Student: How does a nanobody grip a site where greasy side chains lie among charged and polar ones? The target is a PqqD family protein from an Acidobacteriota bacterium.

Target sequence: MLADFTTKEMHSMTNQPSDFSFTVNPEAAVSIHDDGIVILHIDNGSFYTSNCTGARIWRGVERHLPLEAIVEEISCAYKIALTTAREDIVSFLAELERHKLVRREAAL

Starting nanobody: QVQLVESGGALVQPGGSLRLSCAASGFTSDSPYRRWYRQAPGKEREWVAGMGIGLGIASYEDSVKGRFTISRDDARNTVYLQMNSLKPEDTAVYYCNVGRDSDYWGQGTQVTVSS

Computed backbone of the complex, before any changes:
């Protein structure tokens, strides 16, 4: 247990839930339905679709909620462990970022 | 150690259907996100669909919306891709992918849609 400082560089402002948030890309247009969400990227005309769970996460981003607030809300609503919910939500948002539908921002 | 085995690829006629399977072993996921990619000859590998296993998040790229459905069987640690209304442009090697920081890929399964 002597290697507690074999830590990576202390980049505490990145990849930590409290160090960033996501915002909706202005070029994203959405249609939210009872059974899911359709997100159109206005510039390239492509569609990205997800189910009700994805829609709920998107609404959290639209409301400017911090990532951890979204994680807590979803974890409670779906009765899923916080760590499980965080991994799924971060992965989903990372996919949206790859498709230019959200942007990763430094902490508010 | 995670291992991924894709199966279900075949030669089918246009308009046909296939179900691909991606079985994961050697790792009990604490929510590894599962993805299907495909690579057509001479093209780059492209994302097709994704699923957050814990929450059941399902997402699709535009060209397969309404034709492909991603699903899971948690008991078998398996993810499926049901492919309907297949078109020649769906011809590709389909890959299953798992991981956030250390990507794990299967060997792929060939889907050929041809008359």
């Amino acid at each position: 247990m002597l290697a507690d400082f074999t830590t990576k560089e202390m980049h505490s402002m990145t990849n930590q839930p409290s160090d960033f948030s996501f915002t909706v890309n202005p070029e994203a247009a959405v249609s939210i339905h009872d059974d899911g969400i359709v997100i159109l990227h206005i510039d390239n005309g492509s569609f990205y679709t997800s189910n009700c769970t994805g829609a709920r996460i998107w609404r959290g981003v639209e409301r400017h909620l911090p990532l951890e607030a979204i994680v807590e809300e979803i974890s409670c609503a779906y009765k899923i462990a916080l760590t499980t919910a965080r991994e799924d939500i971060v992965s989903f948002l990372a996919e949206l970022e790859r498709h230019k539908l959200v942007r990763r921002e430094a902490a508010l | 150690q995670v291992q991924l085995v894709e199966s279900g690829g075949a030669l089918v006629q246009p308009g046909g259907s296939l179900r691909l399977s991606c079985a994961a072993s050697g790792f009990t996921s604490d929510s590894p996100y599962r993805r299907w990619y495909r690579q057509a000859p001479g093209k780059e590998r492209e994302w097709v669909a994704g699923m957050g296993i814990g929450l059941g998040i399902a997402s699709y790229e535009d060209s397969v919306k309404g034709r492909f459905t991603i699903s899971r069987d948690d008991a078998r640690n398996t993810v499926y891709l049901q492919m309907n209304s297949l078109k020649p442009e769906d011809t590709a090697v389909y890959y299953c992918n798992v991981g956030r920081d250390s990507d794990y890929w299967g060997q792929g399964t060939q889907v050929t849609v041809s008359s």

Tutor: It has to cover nonpolar surface while giving nearby polar groups partners, across helices, strands and loops. All structures and effects here are computed predictions, judged at the interface, rather than measurements. Numbering is sequential along each chain.

Student: The first trial changes the binder's arginine 100 to glycine in CDR3. Is that predicted to bind more strongly or more weakly?

Tutor: Far more weakly, with no reliable placement on the target. Arg100 rests against the target's Glu87 and forms a salt bridge with it. Losing a long, positive side chain beside that acid may be the cause.

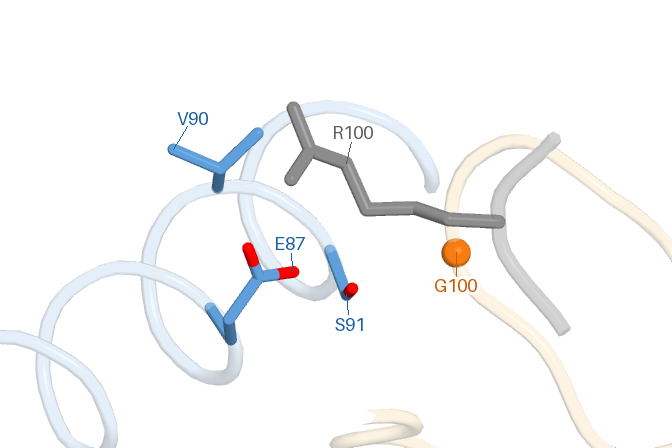
Arginine 100 to glycine, overlaid on the earlier pose near target Glu87, Val90 and Ser91, with the old side chain gray, the new orange and target residues blue. The close-ups each come from a single predicted structure, whose polar contacts are dashed; the text counts only contacts that most of the models share.

Student: Does isoleucine 57 to threonine, in CDR2, weaken the predicted interaction?

Tutor: Yes, greatly, and the binder's position becomes uncertain. Its Ile57 nestles against the target's Thr53, Ile57, Asp88 and Phe92. Threonine is smaller and polar, so it probably fills this largely nonpolar spot poorly.

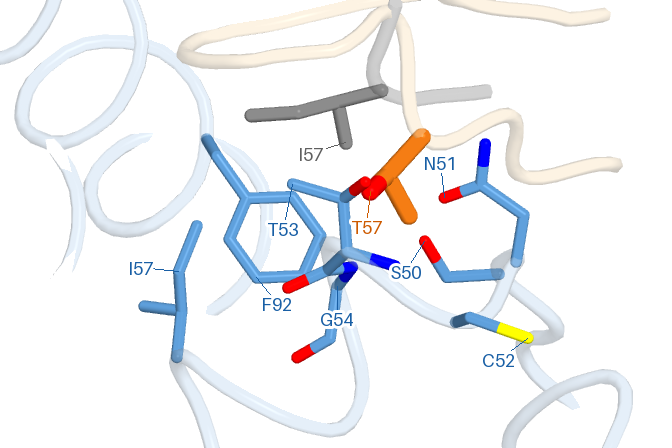
Isoleucine 57 to threonine, overlaid on the earlier pose near target Thr53, Ile57 and Phe92.

Student: Is modelled binding better with aspartate 30 to isoleucine in CDR1?

Tutor: No, much worse, with no dependable pose. The binder's Asp30 has no consistent target contact, so contacts don't explain this. It might help shape the loop.

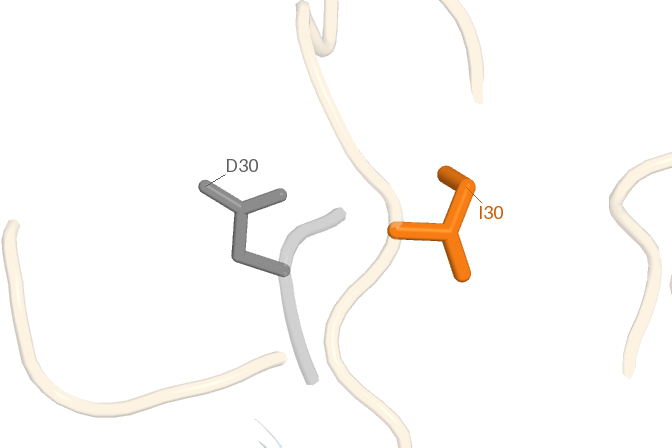
Aspartate 30 to isoleucine, overlaid on the earlier pose, with no target residue close enough to draw.

Student: True or false: leucine 55 to histidine, in CDR2, would outperform the current lead.

Tutor: False, it is predicted to fall far short, without a settled pose. Leu55 sits among the target's Ile74, Tyr78, Ile80, Ala85, Asp88 and Ile89, and its backbone hydrogen-bonds to Asp88. A flat, polar ring probably suits this greasy pocket badly.

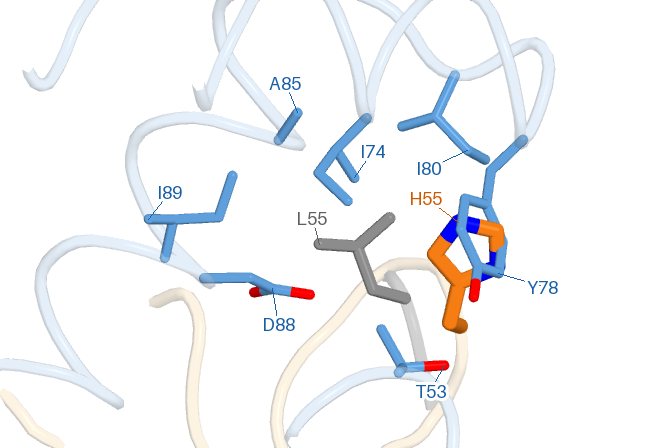
Leucine 55 to histidine, overlaid on the earlier pose among target Ile74, Tyr78, Ile80 and Ile89.

Student: Would tyrosine 33 to lysine, in CDR1, hurt?

Tutor: Yes, it's predicted to hurt badly, leaving the docking in doubt. Tyr33 lies against the target's Ser91 and Phe92. Flexible, charged lysine presumably cannot reproduce the fit of tyrosine's hydroxyl-bearing ring.

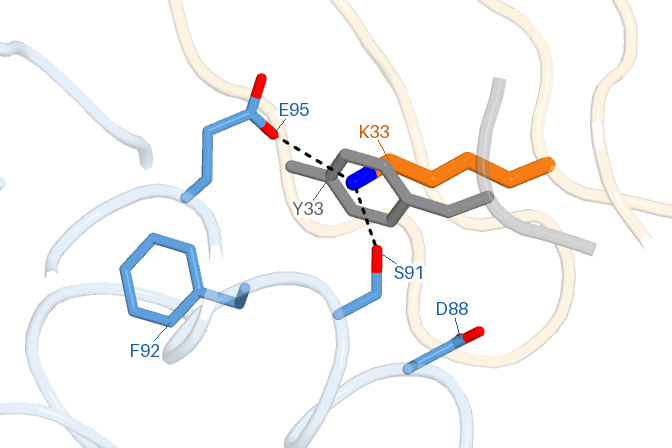
Tyrosine 33 to lysine, near target Asp88, Ser91, Phe92 and Glu95.

Student: Which describes glycine 52 to valine, in CDR2: a stronger binder or a weaker one?

Tutor: A much weaker one in the prediction, with no trustworthy pose. Gly52 only grazes the target's Asp88. A branched side chain may crowd this spot or distort the loop.

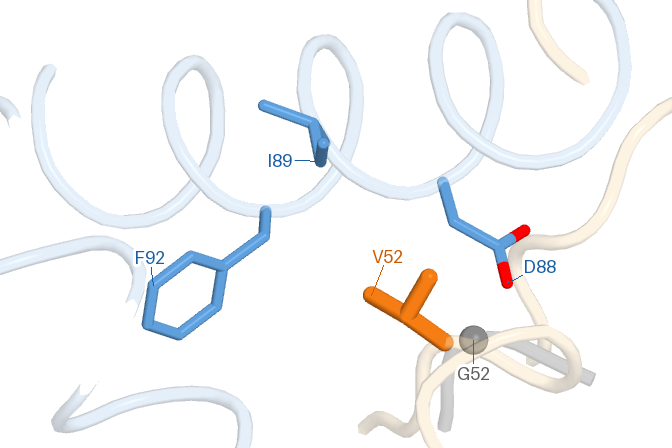
Glycine 52 to valine, overlaid on the earlier pose near target Asp88, Ile89 and Phe92.

Student: Does alanine 58 to threonine, in CDR2, weaken the interaction?

Tutor: No, it is predicted to tighten, and this becomes the current lead. Both residues hydrogen-bond through their backbone to the target's Ser50 and Asn51, while the binder's Ser59 loses its bond to Ser50. The contacts don't explain the gain, though threonine's preference for extended backbones might steady this segment.

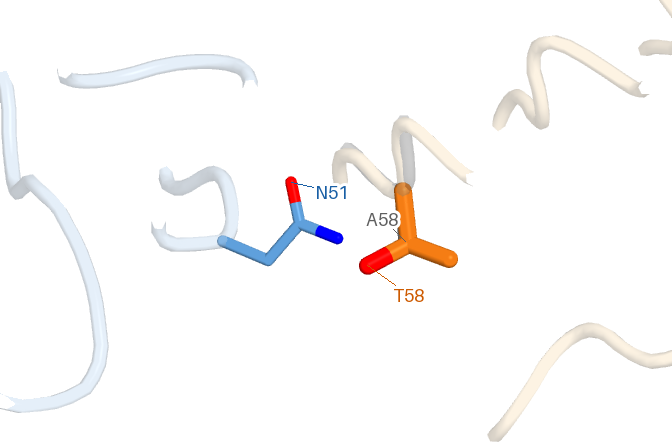
Alanine 58 to threonine, beside target Asn51.

Student: Does the binder do better with isoleucine 57 to tryptophan?

Tutor: No, predicted binding is worse. Tryptophan keeps the target's Thr53, Asp88 and Phe92, adds Ser91 and hydrogen-bonds to Asp88's backbone, but loses the target's Ile57. The binder's Tyr33 also leaves Phe92, and its Leu55 leaves Ala85, suggesting that the bulky ring displaces its neighbours.

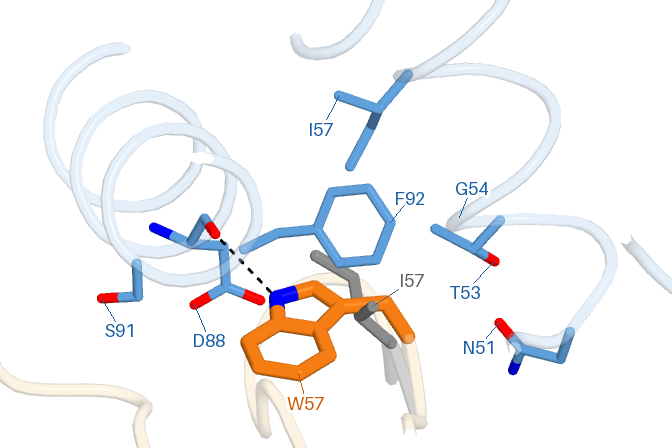
Isoleucine 57 to tryptophan, near target Thr53, Ile57, Asp88, Ser91 and Phe92.

Student: True or false: arginine 100 to glycine, now alongside Thr58, would beat the current lead.

Tutor: False, it is expected to bind far worse. The salt bridge to the target's Glu87 disappears, and glycine makes no lasting contact in its place.

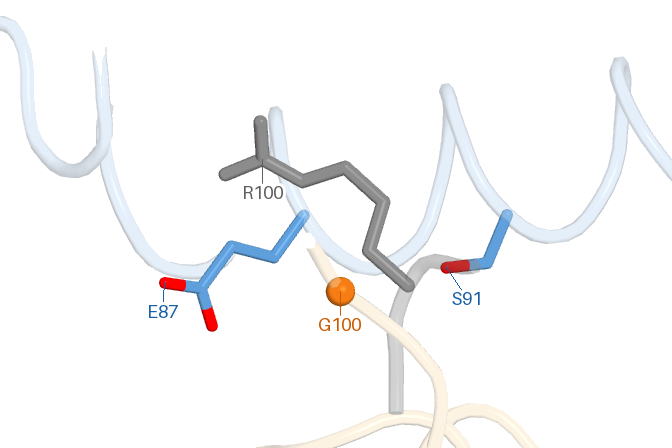
Arginine 100 to glycine, near target Glu87 and Ser91.

Student: Would tyrosine 33 to phenylalanine hurt?

Tutor: Yes, severely in the prediction, and no clear pose emerges. Phenylalanine keeps the ring that meets the target's Ser91 and Phe92, dropping only the hydroxyl. That group therefore seems to matter, although the contacts don't show why.

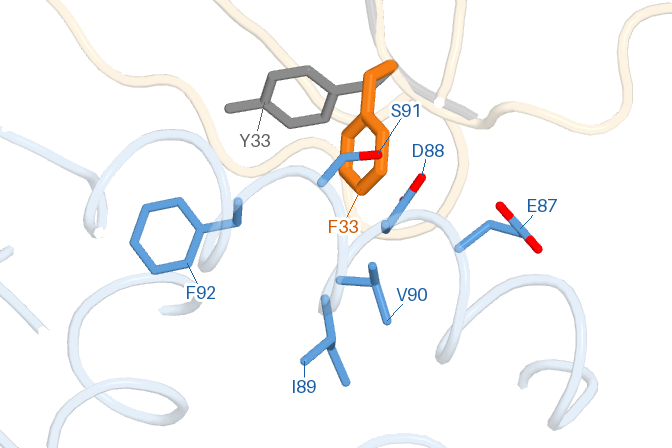
Tyrosine 33 to phenylalanine, overlaid on the earlier pose near target Asp88, Ser91 and Phe92.

Student: Is leucine 55 to proline a stronger binder or a weaker one?

Tutor: Far weaker by prediction, with its placement unresolved. Proline probably cannot reach into the target's pocket around Ile74 and Ile89 as leucine does. It also restricts the loop and lacks a backbone NH to offer Asp88.

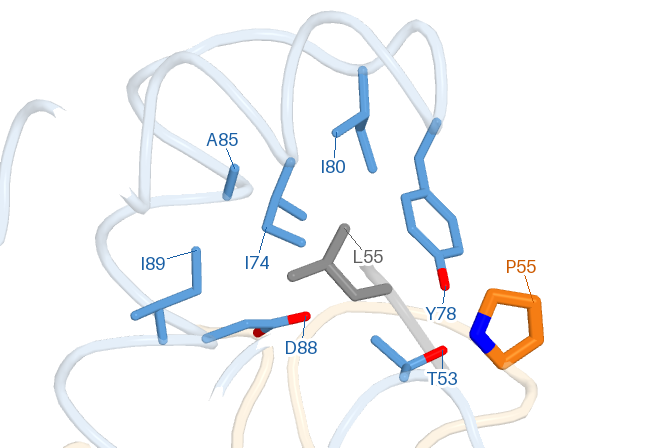
Leucine 55 to proline, overlaid on the earlier pose near target Ile74, Tyr78, Asp88 and Ile89.

Student: Does arginine 100 to lysine weaken the interaction?

Tutor: No, predicted binding is essentially unaffected, and the current lead stays. Lysine gives up the bridge to the target's Glu87 and merely brushes Arg98. So that bridge seems dispensable, and what glycine lacks may be length or positive charge more generally.

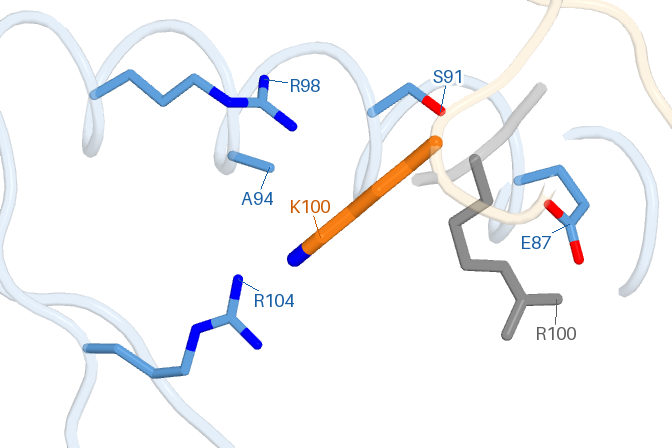
Arginine 100 to lysine, near target Glu87, Ser91 and Arg98.

Student: Is binding better with proline 32 to lysine in CDR1?

Tutor: No, it is modelled as much worse. Neither residue holds a target contact, but the binder's Tyr33 loses Phe92, and its Arg35 loses the salt bridge to Glu95 while moving away from the like-charged Arg98. Proline's rigidity probably helps position those binder residues.

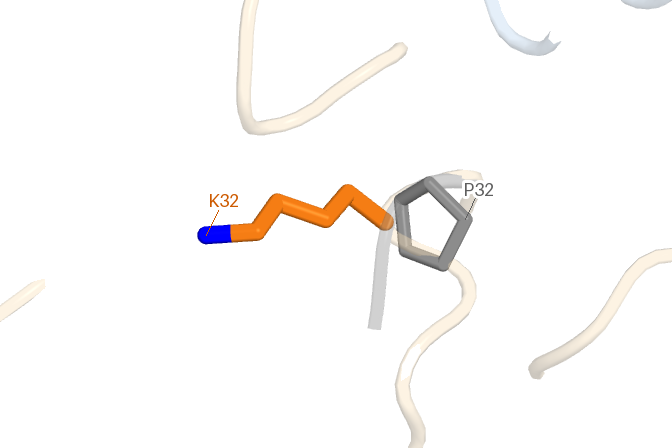
Proline 32 to lysine, with the old binder overlaid on the new pose and no target residue close enough to draw.

Student: True or false: glycine 52 to threonine would outperform the current lead.

Tutor: False, it is predicted to do far worse, with no convincing pose. Like valine, threonine puts a branched side chain where glycine just skims the target's Asp88. Polarity doesn't help, which points to space or backbone shape.

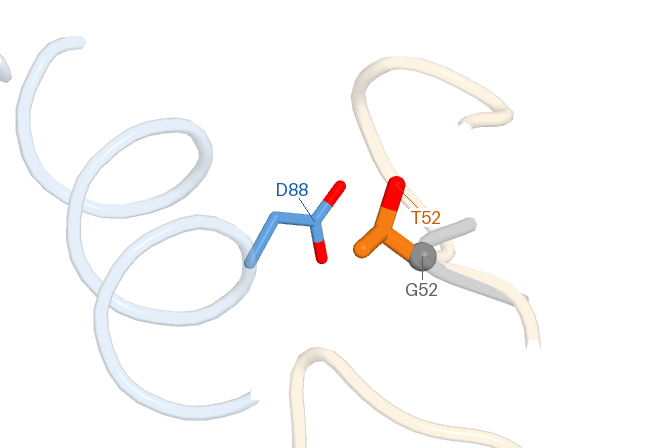
Glycine 52 to threonine, overlaid on the earlier pose beside target Asp88.

Student: Would isoleucine 57 to threonine hurt with Thr58 present?

Tutor: Yes, the predicted loss is again large and the pose uncertain. The new neighbour apparently cannot make up for isoleucine's fit against the target's Ile57 and Phe92.

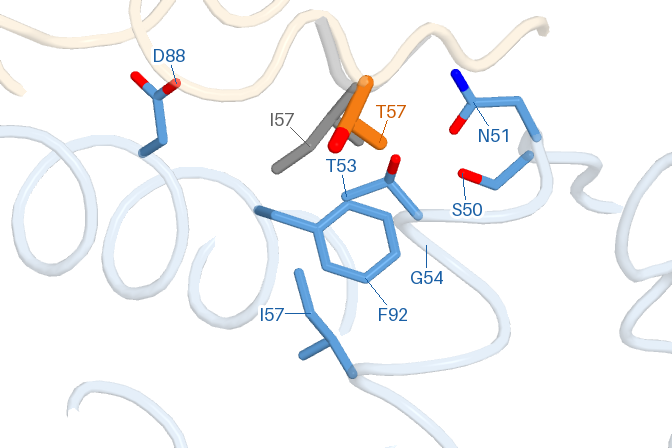
Isoleucine 57 to threonine, overlaid on the earlier pose near target Thr53, Ile57, Asp88 and Phe92.

Student: Which describes glycine 99 to leucine, in CDR3: stronger or weaker?

Tutor: Stronger, as predicted, so it joins Thr58 in the current lead. Glycine has no regular contact, and leucine only lightly meets the target's Arg98. Elsewhere, the binder's Tyr37 gains a hydrogen bond to Arg98 and its Ser59 regains one to Ser50, while its Trp47 loses one to Glu95. The benefit may be indirect, through a firmer CDR3.

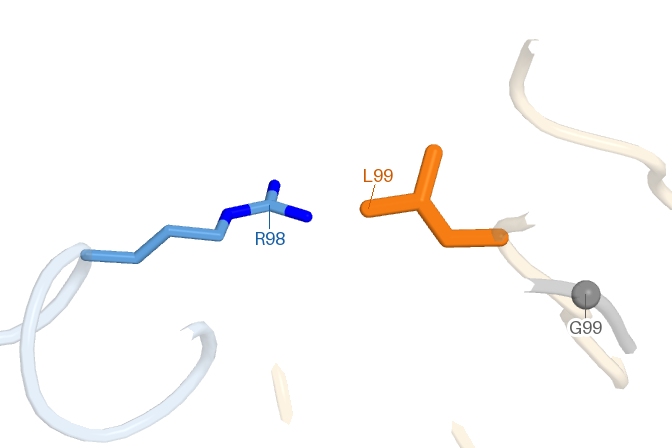
Glycine 99 to leucine, beside target Arg98.

Student: Does isoleucine 57 to tryptophan weaken the interaction in this background?

Tutor: Yes, greatly in the prediction, and this time no reliable pose appears. The ring again seems too large for isoleucine's place between the target's Thr53, Ile57 and Phe92.

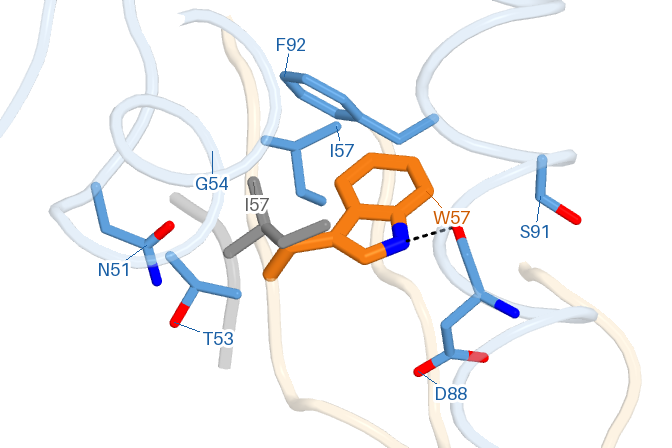
Isoleucine 57 to tryptophan, near target Thr53, Ile57, Asp88 and Phe92.

Student: Does the binder do better with serine 59 to leucine in CDR2?

Tutor: Yes, predicted binding is better, and the mutation is kept. Serine hydrogen-bonds to the target's Tyr48 and Ser50. Leucine gives up those bonds but still leans on Tyr48 and now reaches Phe92, Glu95 and Leu96. The binder's Trp47 regains its bond to Glu95, while its Thr58 loses the backbone-to-backbone bond with Asn51. Covering more nonpolar surface probably outweighs the losses.

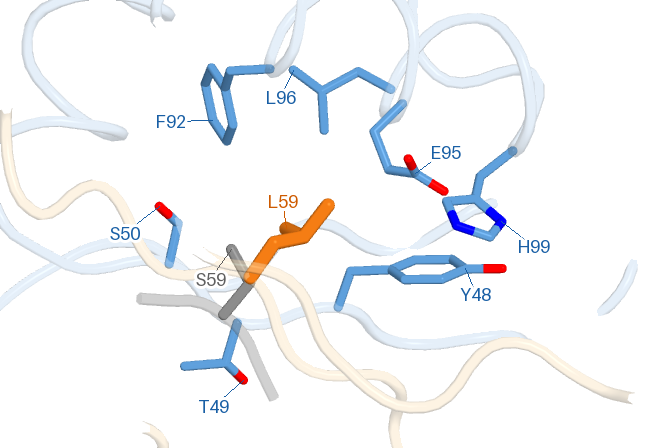
Serine 59 to leucine, among target Tyr48, Ser50, Phe92, Glu95 and Leu96.

Student: Which design is best overall?

Tutor: The one carrying Thr58, Leu59 and Leu99, predicted to bind far better than the start, with a confidently modelled interface.

Final nanobody: QVQLVESGGALVQPGGSLRLSCAASGFTSDSPYRRWYRQAPGKEREWVAGMGIGLGITLYEDSVKGRFTISRDDARNTVYLQMNSLKPEDTAVYYCNVLRDSDYWGQGTQVTVSS

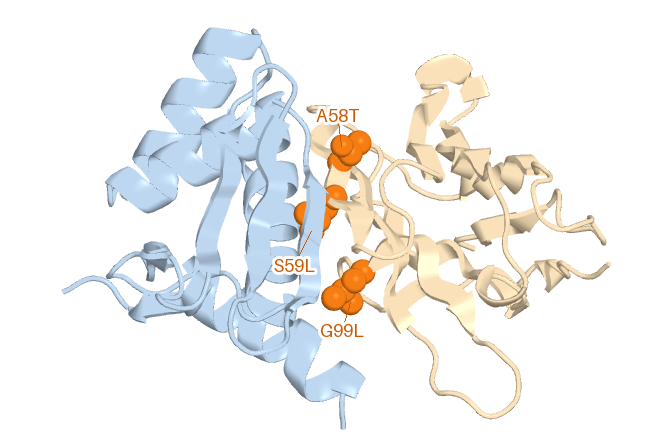
The final complex, with the target pale blue, the binder pale orange and side chains that differ from the start as orange spheres.

Student: So what does this target want from a binder?

Tutor: The predictions favor well-fitted aliphatic side chains in CDR2: Leu55 in the target's pocket around Ile74 and Ile89, Ile57 against its Phe92, and Leu59 between its Tyr48 and Leu96. Around these, the binder's Thr58, Tyr60 and Asp62 make backbone hydrogen bonds along the target's edge from Phe47 to Asn51. The binder's Trp47 and Arg35 meet Glu95, and its Tyr33 lies on Ser91 and Phe92.

On the binder, the predictions also favor tyrosine's hydroxyl at 33, leucine at 99 and a long, positive side chain at 100. They argue against histidine or proline at 55, a small polar or oversized residue at 57, and branching at 52. They also caution against casually replacing Asp30 or Pro32, which appear to matter despite having little direct contact with the target.